# Minibinder variants against S-adenosylmethionine decarboxylase proenzyme

The target was S-adenosylmethionine decarboxylase proenzyme from a Thermoprotei archaeon.

Target sequence: MRVIRSVTEDIVEQDTVVGKHVYANMYGFDDPDLLRNEGKLKEVLLEAARLANMTVADVLSITRTDGVSVVVLVIESHLAIHTWVKERYATLDIYTCGIKSDPWKAFDHIIHKLKPKFYTVNYVDRSSQPTPSPGL

Starting binder sequence: MSNIKRLEKIYKLSSGQEVEAEATLEDGQASLSLAVEQDDPDADYADDFASIYERAKKEVEAL

All structures and binding outcomes described here were computed predictions, and none was measured.

## 1. S31V

Binder S31, in the third strand, lay against target V124. For its mutation to valine, the predicted binding verdict was neutral, and the starting sequence remained the working design.

V31 touched the same target valine. Elsewhere, backbone hydrogen bonds were lost from binder A30 to target D125 and from binder D42 and A43 to target H112, although D42 now rested against that histidine. The site appeared to accept a small side chain, whether polar or nonpolar.

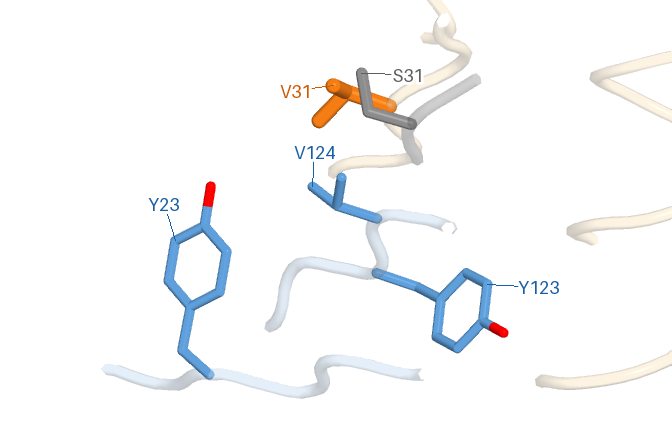
S31V near target Y23, Y123 and V124, with the old side chain in gray, the new one in orange and target residues in blue. In every panel, a dashed line is a polar contact in that particular model; some don't hold up in repeat predictions, and the text doesn't count them.

## 2. A46E

Binder A46, in the first helix, nestled against target W104, K105 and D108. The model flagged A46E as probably looser than the working design, and it was dropped.

E46 formed a salt bridge with target K105 but gave up alanine's close packing, and binder D42 lost its backbone hydrogen bond to target H112. A long, charged side chain probably fitted this tight spot poorly, even with an opposite charge within reach.

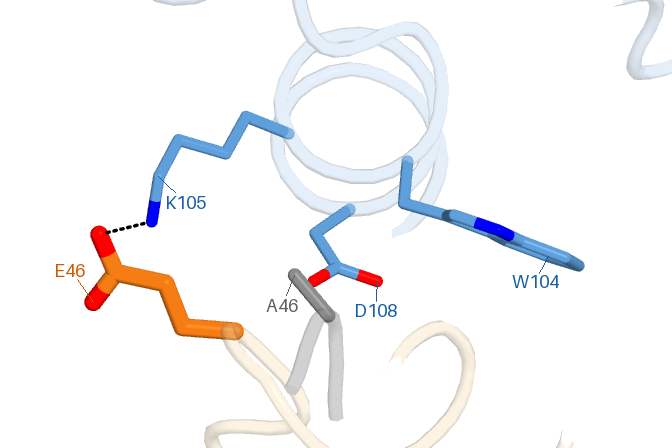
A46E with target W104, K105 and D108.

## 3. V36F

Binder V36, in the third strand, paired its backbone with target Y119 and leaned on that tyrosine. The predicted affinity of the V36F variant came out far behind that of the working design, which was retained.

F36 kept both interactions. Binder Q38 gained a hydrogen bond to the backbone of target P116 and stopped packing against target K117. These small shifts did not explain so large a loss, though the ring may have been too bulky for a space that suited valine.

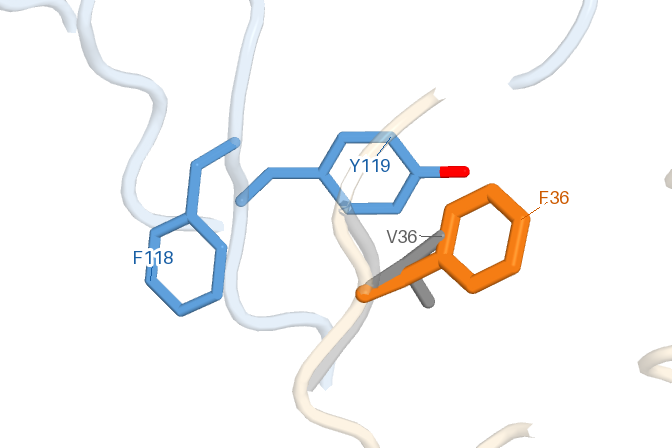
V36F beside target F118 and Y119.

## 4. A43L

Binder A43, in the loop after the third strand, made a backbone hydrogen bond to target H112. In comparison to the working design, the binder carrying A43L showed essentially no change in predicted affinity, so the mutation was not kept.

L43 lost that bond and only grazed target D108. Meanwhile, binder Q38 gained a hydrogen bond to the backbone of target P116 and contact with target Y119. The larger side chain seemed to find little useful surface to cover.

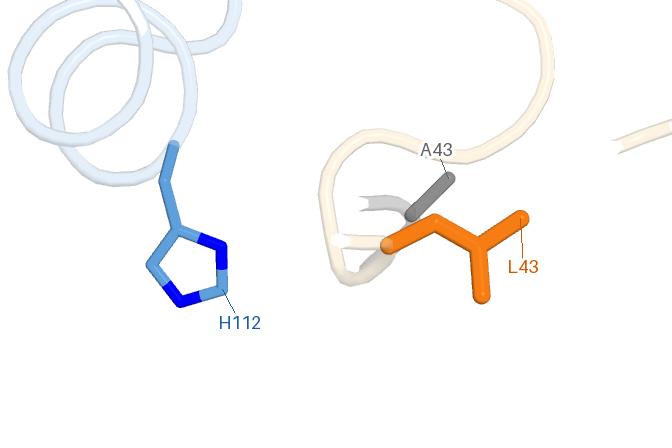
A43L and target H112.

## 5. P41Q

Binder P41, in the same loop, rested on target K115. In the P41Q variant, binding was predicted to be about as strong as in the working design, and proline stayed.

Q41 still touched target K115 and added a backbone hydrogen bond to target H112. Binder Q38 traded its packing against target K117 for packing and a hydrogen bond with target Y119. Proline's rigidity was apparently dispensable, and the rearranged contacts brought no net benefit.

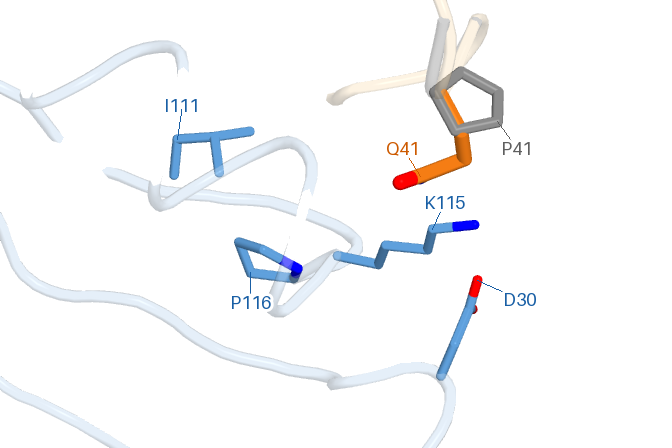
P41Q among target D30, I111, K115 and P116.

## 6. L32K

Binder L32, in the third strand, was hydrogen-bonded to target Y123, backbone to backbone. The model output for L32K indicated severely impaired binding, and the mutation was discarded.

The variant could not be placed on the target with confidence, so its contacts could not be read. Because side chains alternate along a strand, L32 would share a face with binder L34 and V36. A charge on that hydrophobic face may have disrupted the binder's own core or the strand pairing.

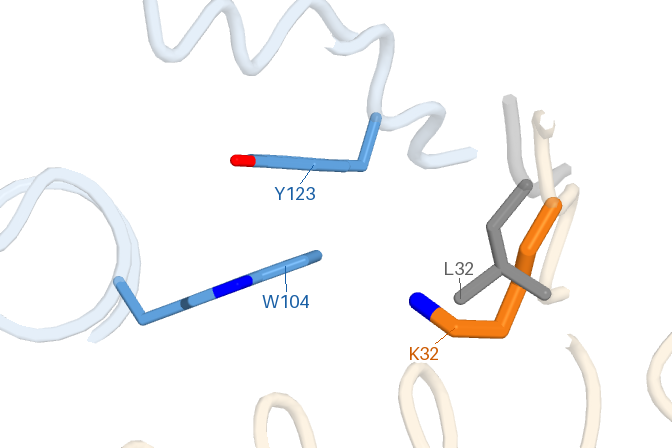
L32K with target W104 and Y123.

## 7. A43V

This mutation returned to binder A43, whose backbone bonded to target H112. For A43V, the computed verdict on binding was neutral, leaving the working design unchanged.

V43 preserved the bond, while neighboring binder D42 lost its own to the same histidine. With alanine, leucine and valine all faring alike, the side chain at this loop position probably contributed little.

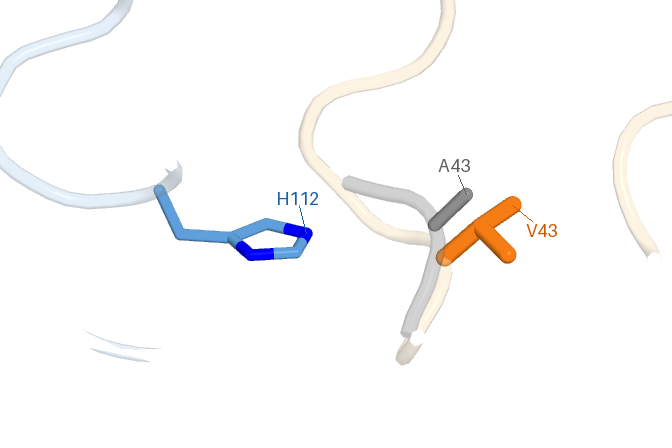
A43V next to target H112.

## 8. L34H

Binder L34, in the middle of the third strand, met target V121 through both backbone pairing and side-chain packing. L34H was flagged as probably much looser than the working design and was set aside.

No reliable bound arrangement emerged. Leucine offered a nonpolar partner to the target's valine, and a polar, flat imidazole was likely a poor substitute where the two strands met.

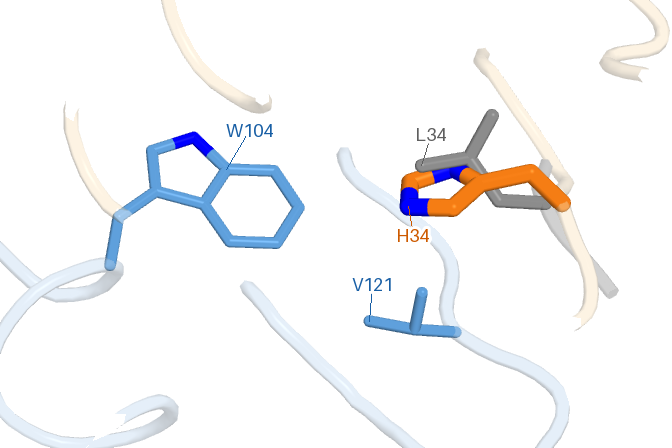
L34H with target W104 and V121.

## 9. Q38N

Binder Q38, in the loop just past the third strand, paired its backbone with target K117 and lay along that lysine. Set against the working design, the Q38N variant came out ahead in predicted affinity. It became the new working design.

N38 retained both interactions, added a hydrogen bond to the backbone of target P116 and made contact with target Y119. Shorter by one methylene, asparagine may have held its amide in a better position to secure the end of the strand. Glutamine had reached the same partners in other variants without a predicted gain, so fit probably mattered more than the mere presence of these contacts.

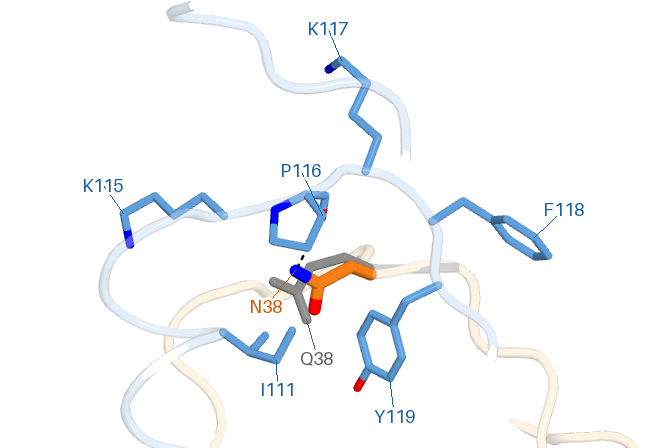
Q38N among target I111, K115, P116, K117, F118 and Y119.

## 10. L34G

Binder L34 still paired with and packed against target V121. Compared with the working design, now containing N38, the binder carrying L34G showed a predicted loss of affinity. Leucine was retained.

G34 kept the backbone pairing but had no side chain to pack, and binder S33 lost its hydrogen bond to target N122. Glycine also tends to destabilize strands. Together with the histidine variant, this suggested that the position needed nonpolar bulk as well as a paired backbone.

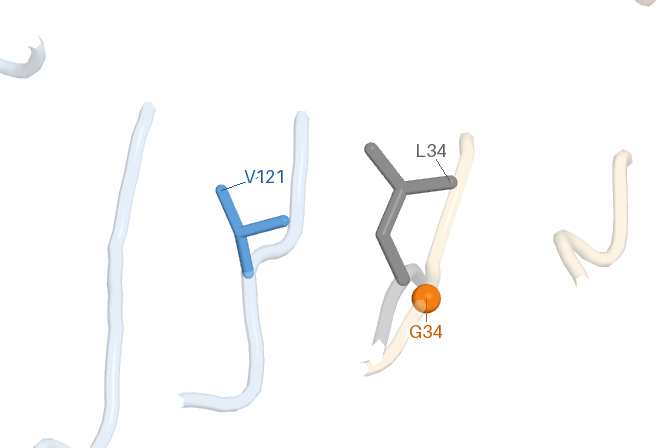
L34G opposite target V121.

## 11. E37L

Binder E37, at the end of the third strand, lay against target F118. In the E37L variant, the modelled association was weaker than in the working design, and the mutation was not carried forward.

L37 only brushed target K117 and F118. In the adjoining loop, binder P41 lost contact with target K115, and binder D42 lost both a salt bridge to that lysine and its backbone hydrogen bond to target H112. Leucine's shape may have sat poorly against the aromatic ring and displaced the loop.

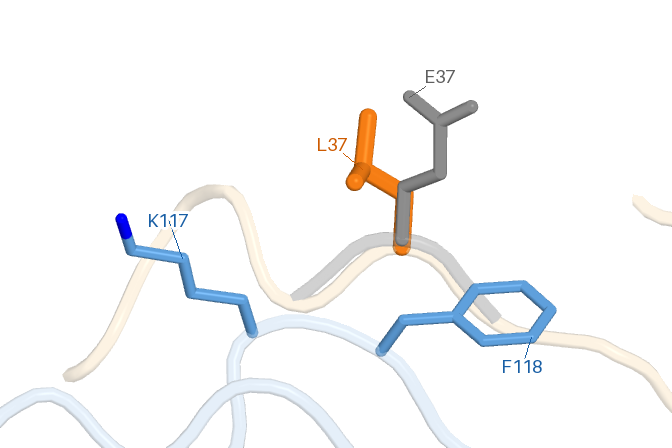
E37L beside target K117 and F118.

## 12. Y45R

Binder Y45, in the loop just before the first helix, made a backbone hydrogen bond to target D108. The model output for Y45R pointed to improved binding. It joined Q38N in the working design.

R45 kept that bond and added a hydrogen bond to target Y119. Binder A46 gained a backbone hydrogen bond to target D108, while binder D42 lost its bond to target H112. Arginine's long reach probably helped tie the loop to the target's strand. Its positive charge may also have eased repulsion between binder D44 and target D108, although it formed no salt bridge with the target.

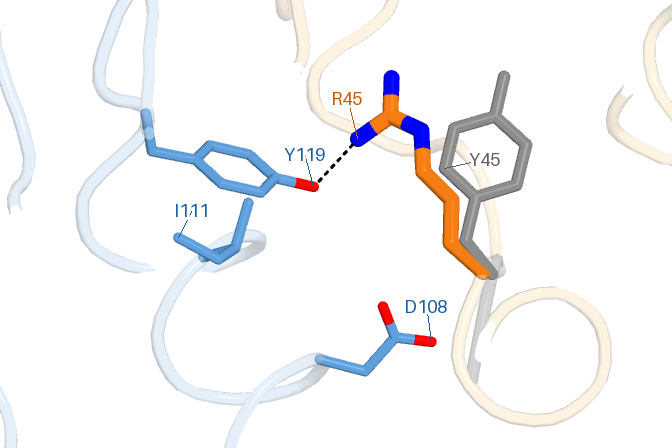
Y45R with target D108, I111 and Y119.

## 13. E37P

Binder E37, still in contact with target F118, was changed to proline. The predicted binding verdict on E37P was neutral, and the working design kept glutamate.

P37 also rested against target F118, and the other contacts held. Glutamate's charge therefore seemed unnecessary. What glutamate and proline shared, and leucine had lacked, was a close fit to the ring with the adjoining loop undisturbed.

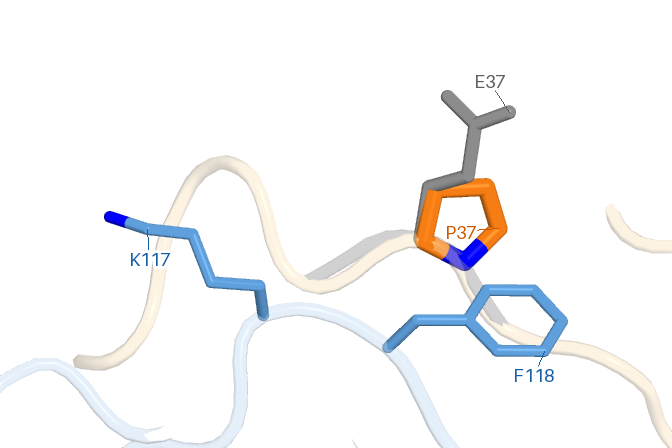
E37P beside target K117 and F118.

## 14. D42E

Binder D42, in the loop, formed a salt bridge with target K115. D42E was flagged as probably indistinguishable from the working design in binding and was not adopted.

E42 made the same salt bridge. A flexible lysine could presumably meet the carboxylate at either length, leaving the extra methylene with nothing to add.

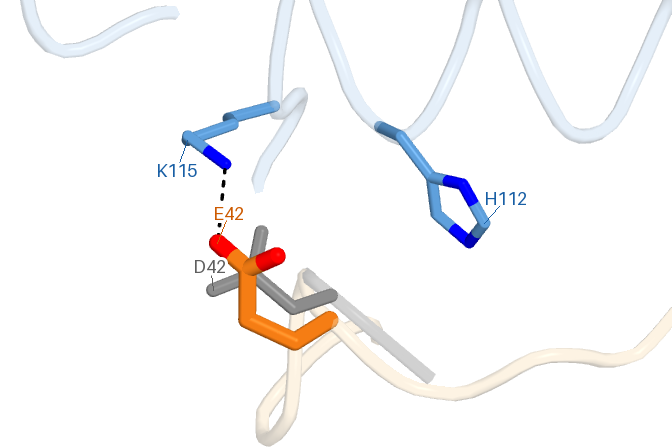
D42E near target H112 and K115.

## 15. S33T

Binder S33, in the third strand, was hydrogen-bonded to target N122. The computed affinity of the S33T variant came out even with that of the working design, so serine remained.

T33 preserved the hydrogen bond and also pressed against target N122. Both residues carry a hydroxyl, and threonine's additional methyl group probably covered too little surface to matter.

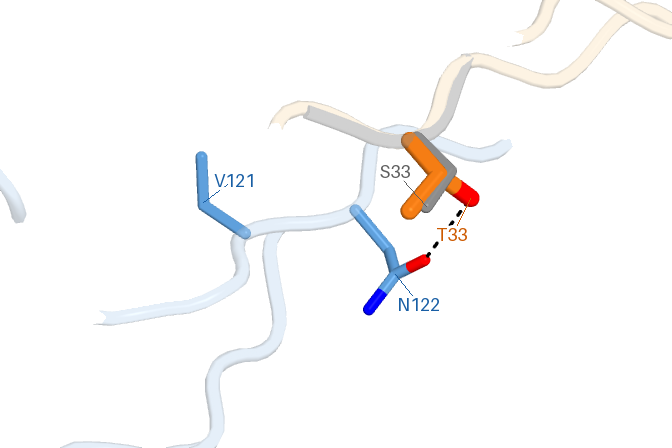
S33T opposite target V121 and N122.

## 16. F49L

Binder F49, in the first helix, sat against the aromatic target residues W104, F107 and Y119. Relative to the working design, the binder carrying F49L was predicted to lose affinity, and it was dropped.

L49 still touched target W104 and F107 but no longer reached Y119. A new contact between binder A50 and target W104 did not make up the difference. The larger, flat phenyl ring was probably needed to span this patch between the target's helix and strand.

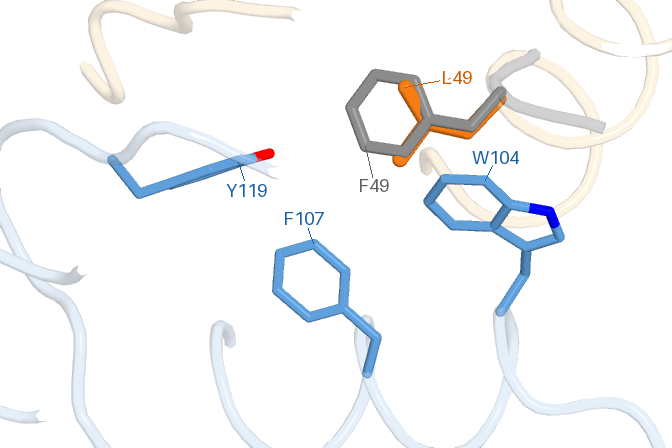
F49L with target W104, F107 and Y119.

## 17. A30V

Binder A30, near the start of the third strand, paired its backbone with target D125. In the A30V variant, binding was expected to be about as strong as in the working design, which stayed as it was.

V30 kept the pairing and gained no other contact. This position appeared to act through its main chain, which either residue could supply.

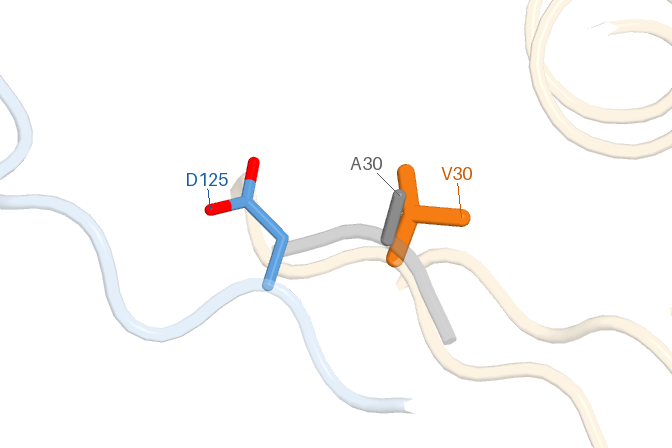
A30V and target D125.

## 18. A46R

Binder A46 fitted against target W104, K105 and D108, and now also made a backbone hydrogen bond to D108. The model output for A46R indicated impaired binding, so alanine was kept.

R46 touched the same target residues, but it lost the backbone bond and put a positive charge near target K105. Binder R45 lost its hydrogen bond to target Y119, while binder D42 regained one to target H112. Charge repulsion may have contributed, but since glutamate had also fared worse here, excess size was the likelier common cause.

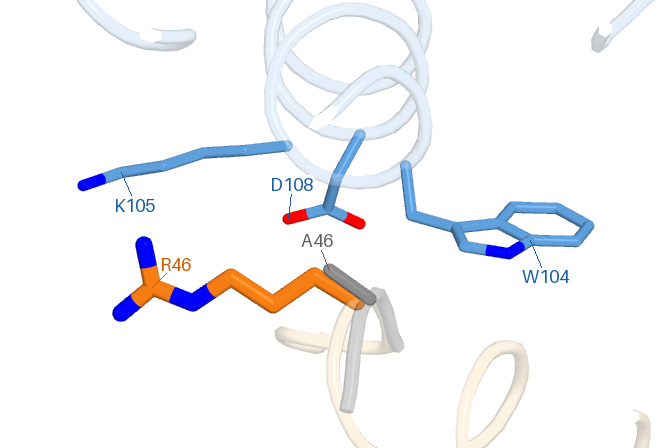
A46R with target W104, K105 and D108.

## The final design

The best design overall carried Q38N and Y45R. It was predicted to bind better than the starting design, and its interface was modelled with confidence.

Final binder sequence: MSNIKRLEKIYKLSSGQEVEAEATLEDGQASLSLAVENDDPDADRADDFASIYERAKKEVEAL

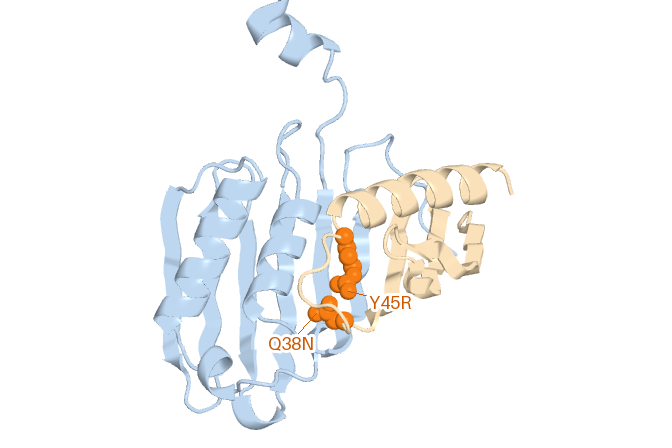
The whole final complex, with the target in pale blue, the binder in pale orange and the side chains that differ from the start as orange spheres.

## What the target wanted from a binder

The predictions favored a binder strand paired along the target's strand, with binder positions 30, 32, 34, 36 and 38 bonded to the backbones of target D125, Y123, V121, Y119 and K117, respectively. They preferred medium-sized aliphatic side chains at binder L32, L34 and V36. The largest predicted losses came from a charge at 32, a polar ring at 34 and a bulky ring at 36, and removing the side chain at 34 was also unfavorable.

On the binder's helix, the predictions favored an aromatic ring at 49 to span target W104, F107 and Y119, and a small residue at 46 against target W104, K105 and D108. Long side chains of either charge at 46 were best avoided, even when one made a salt bridge.

Both predicted gains came from polar residues in the binder's connecting loop: a short amide at 38 bonding to the backbone of target P116, and arginine at 45 reaching target Y119. Binder position 37 accepted glutamate or proline against target F118, whereas leucine was disfavored. Binder positions 30, 31, 33, 41, 42 and 43 tolerated the substitutions tried without predicted benefit, though those at 33 and 42 preserved the hydroxyl and the negative charge, respectively.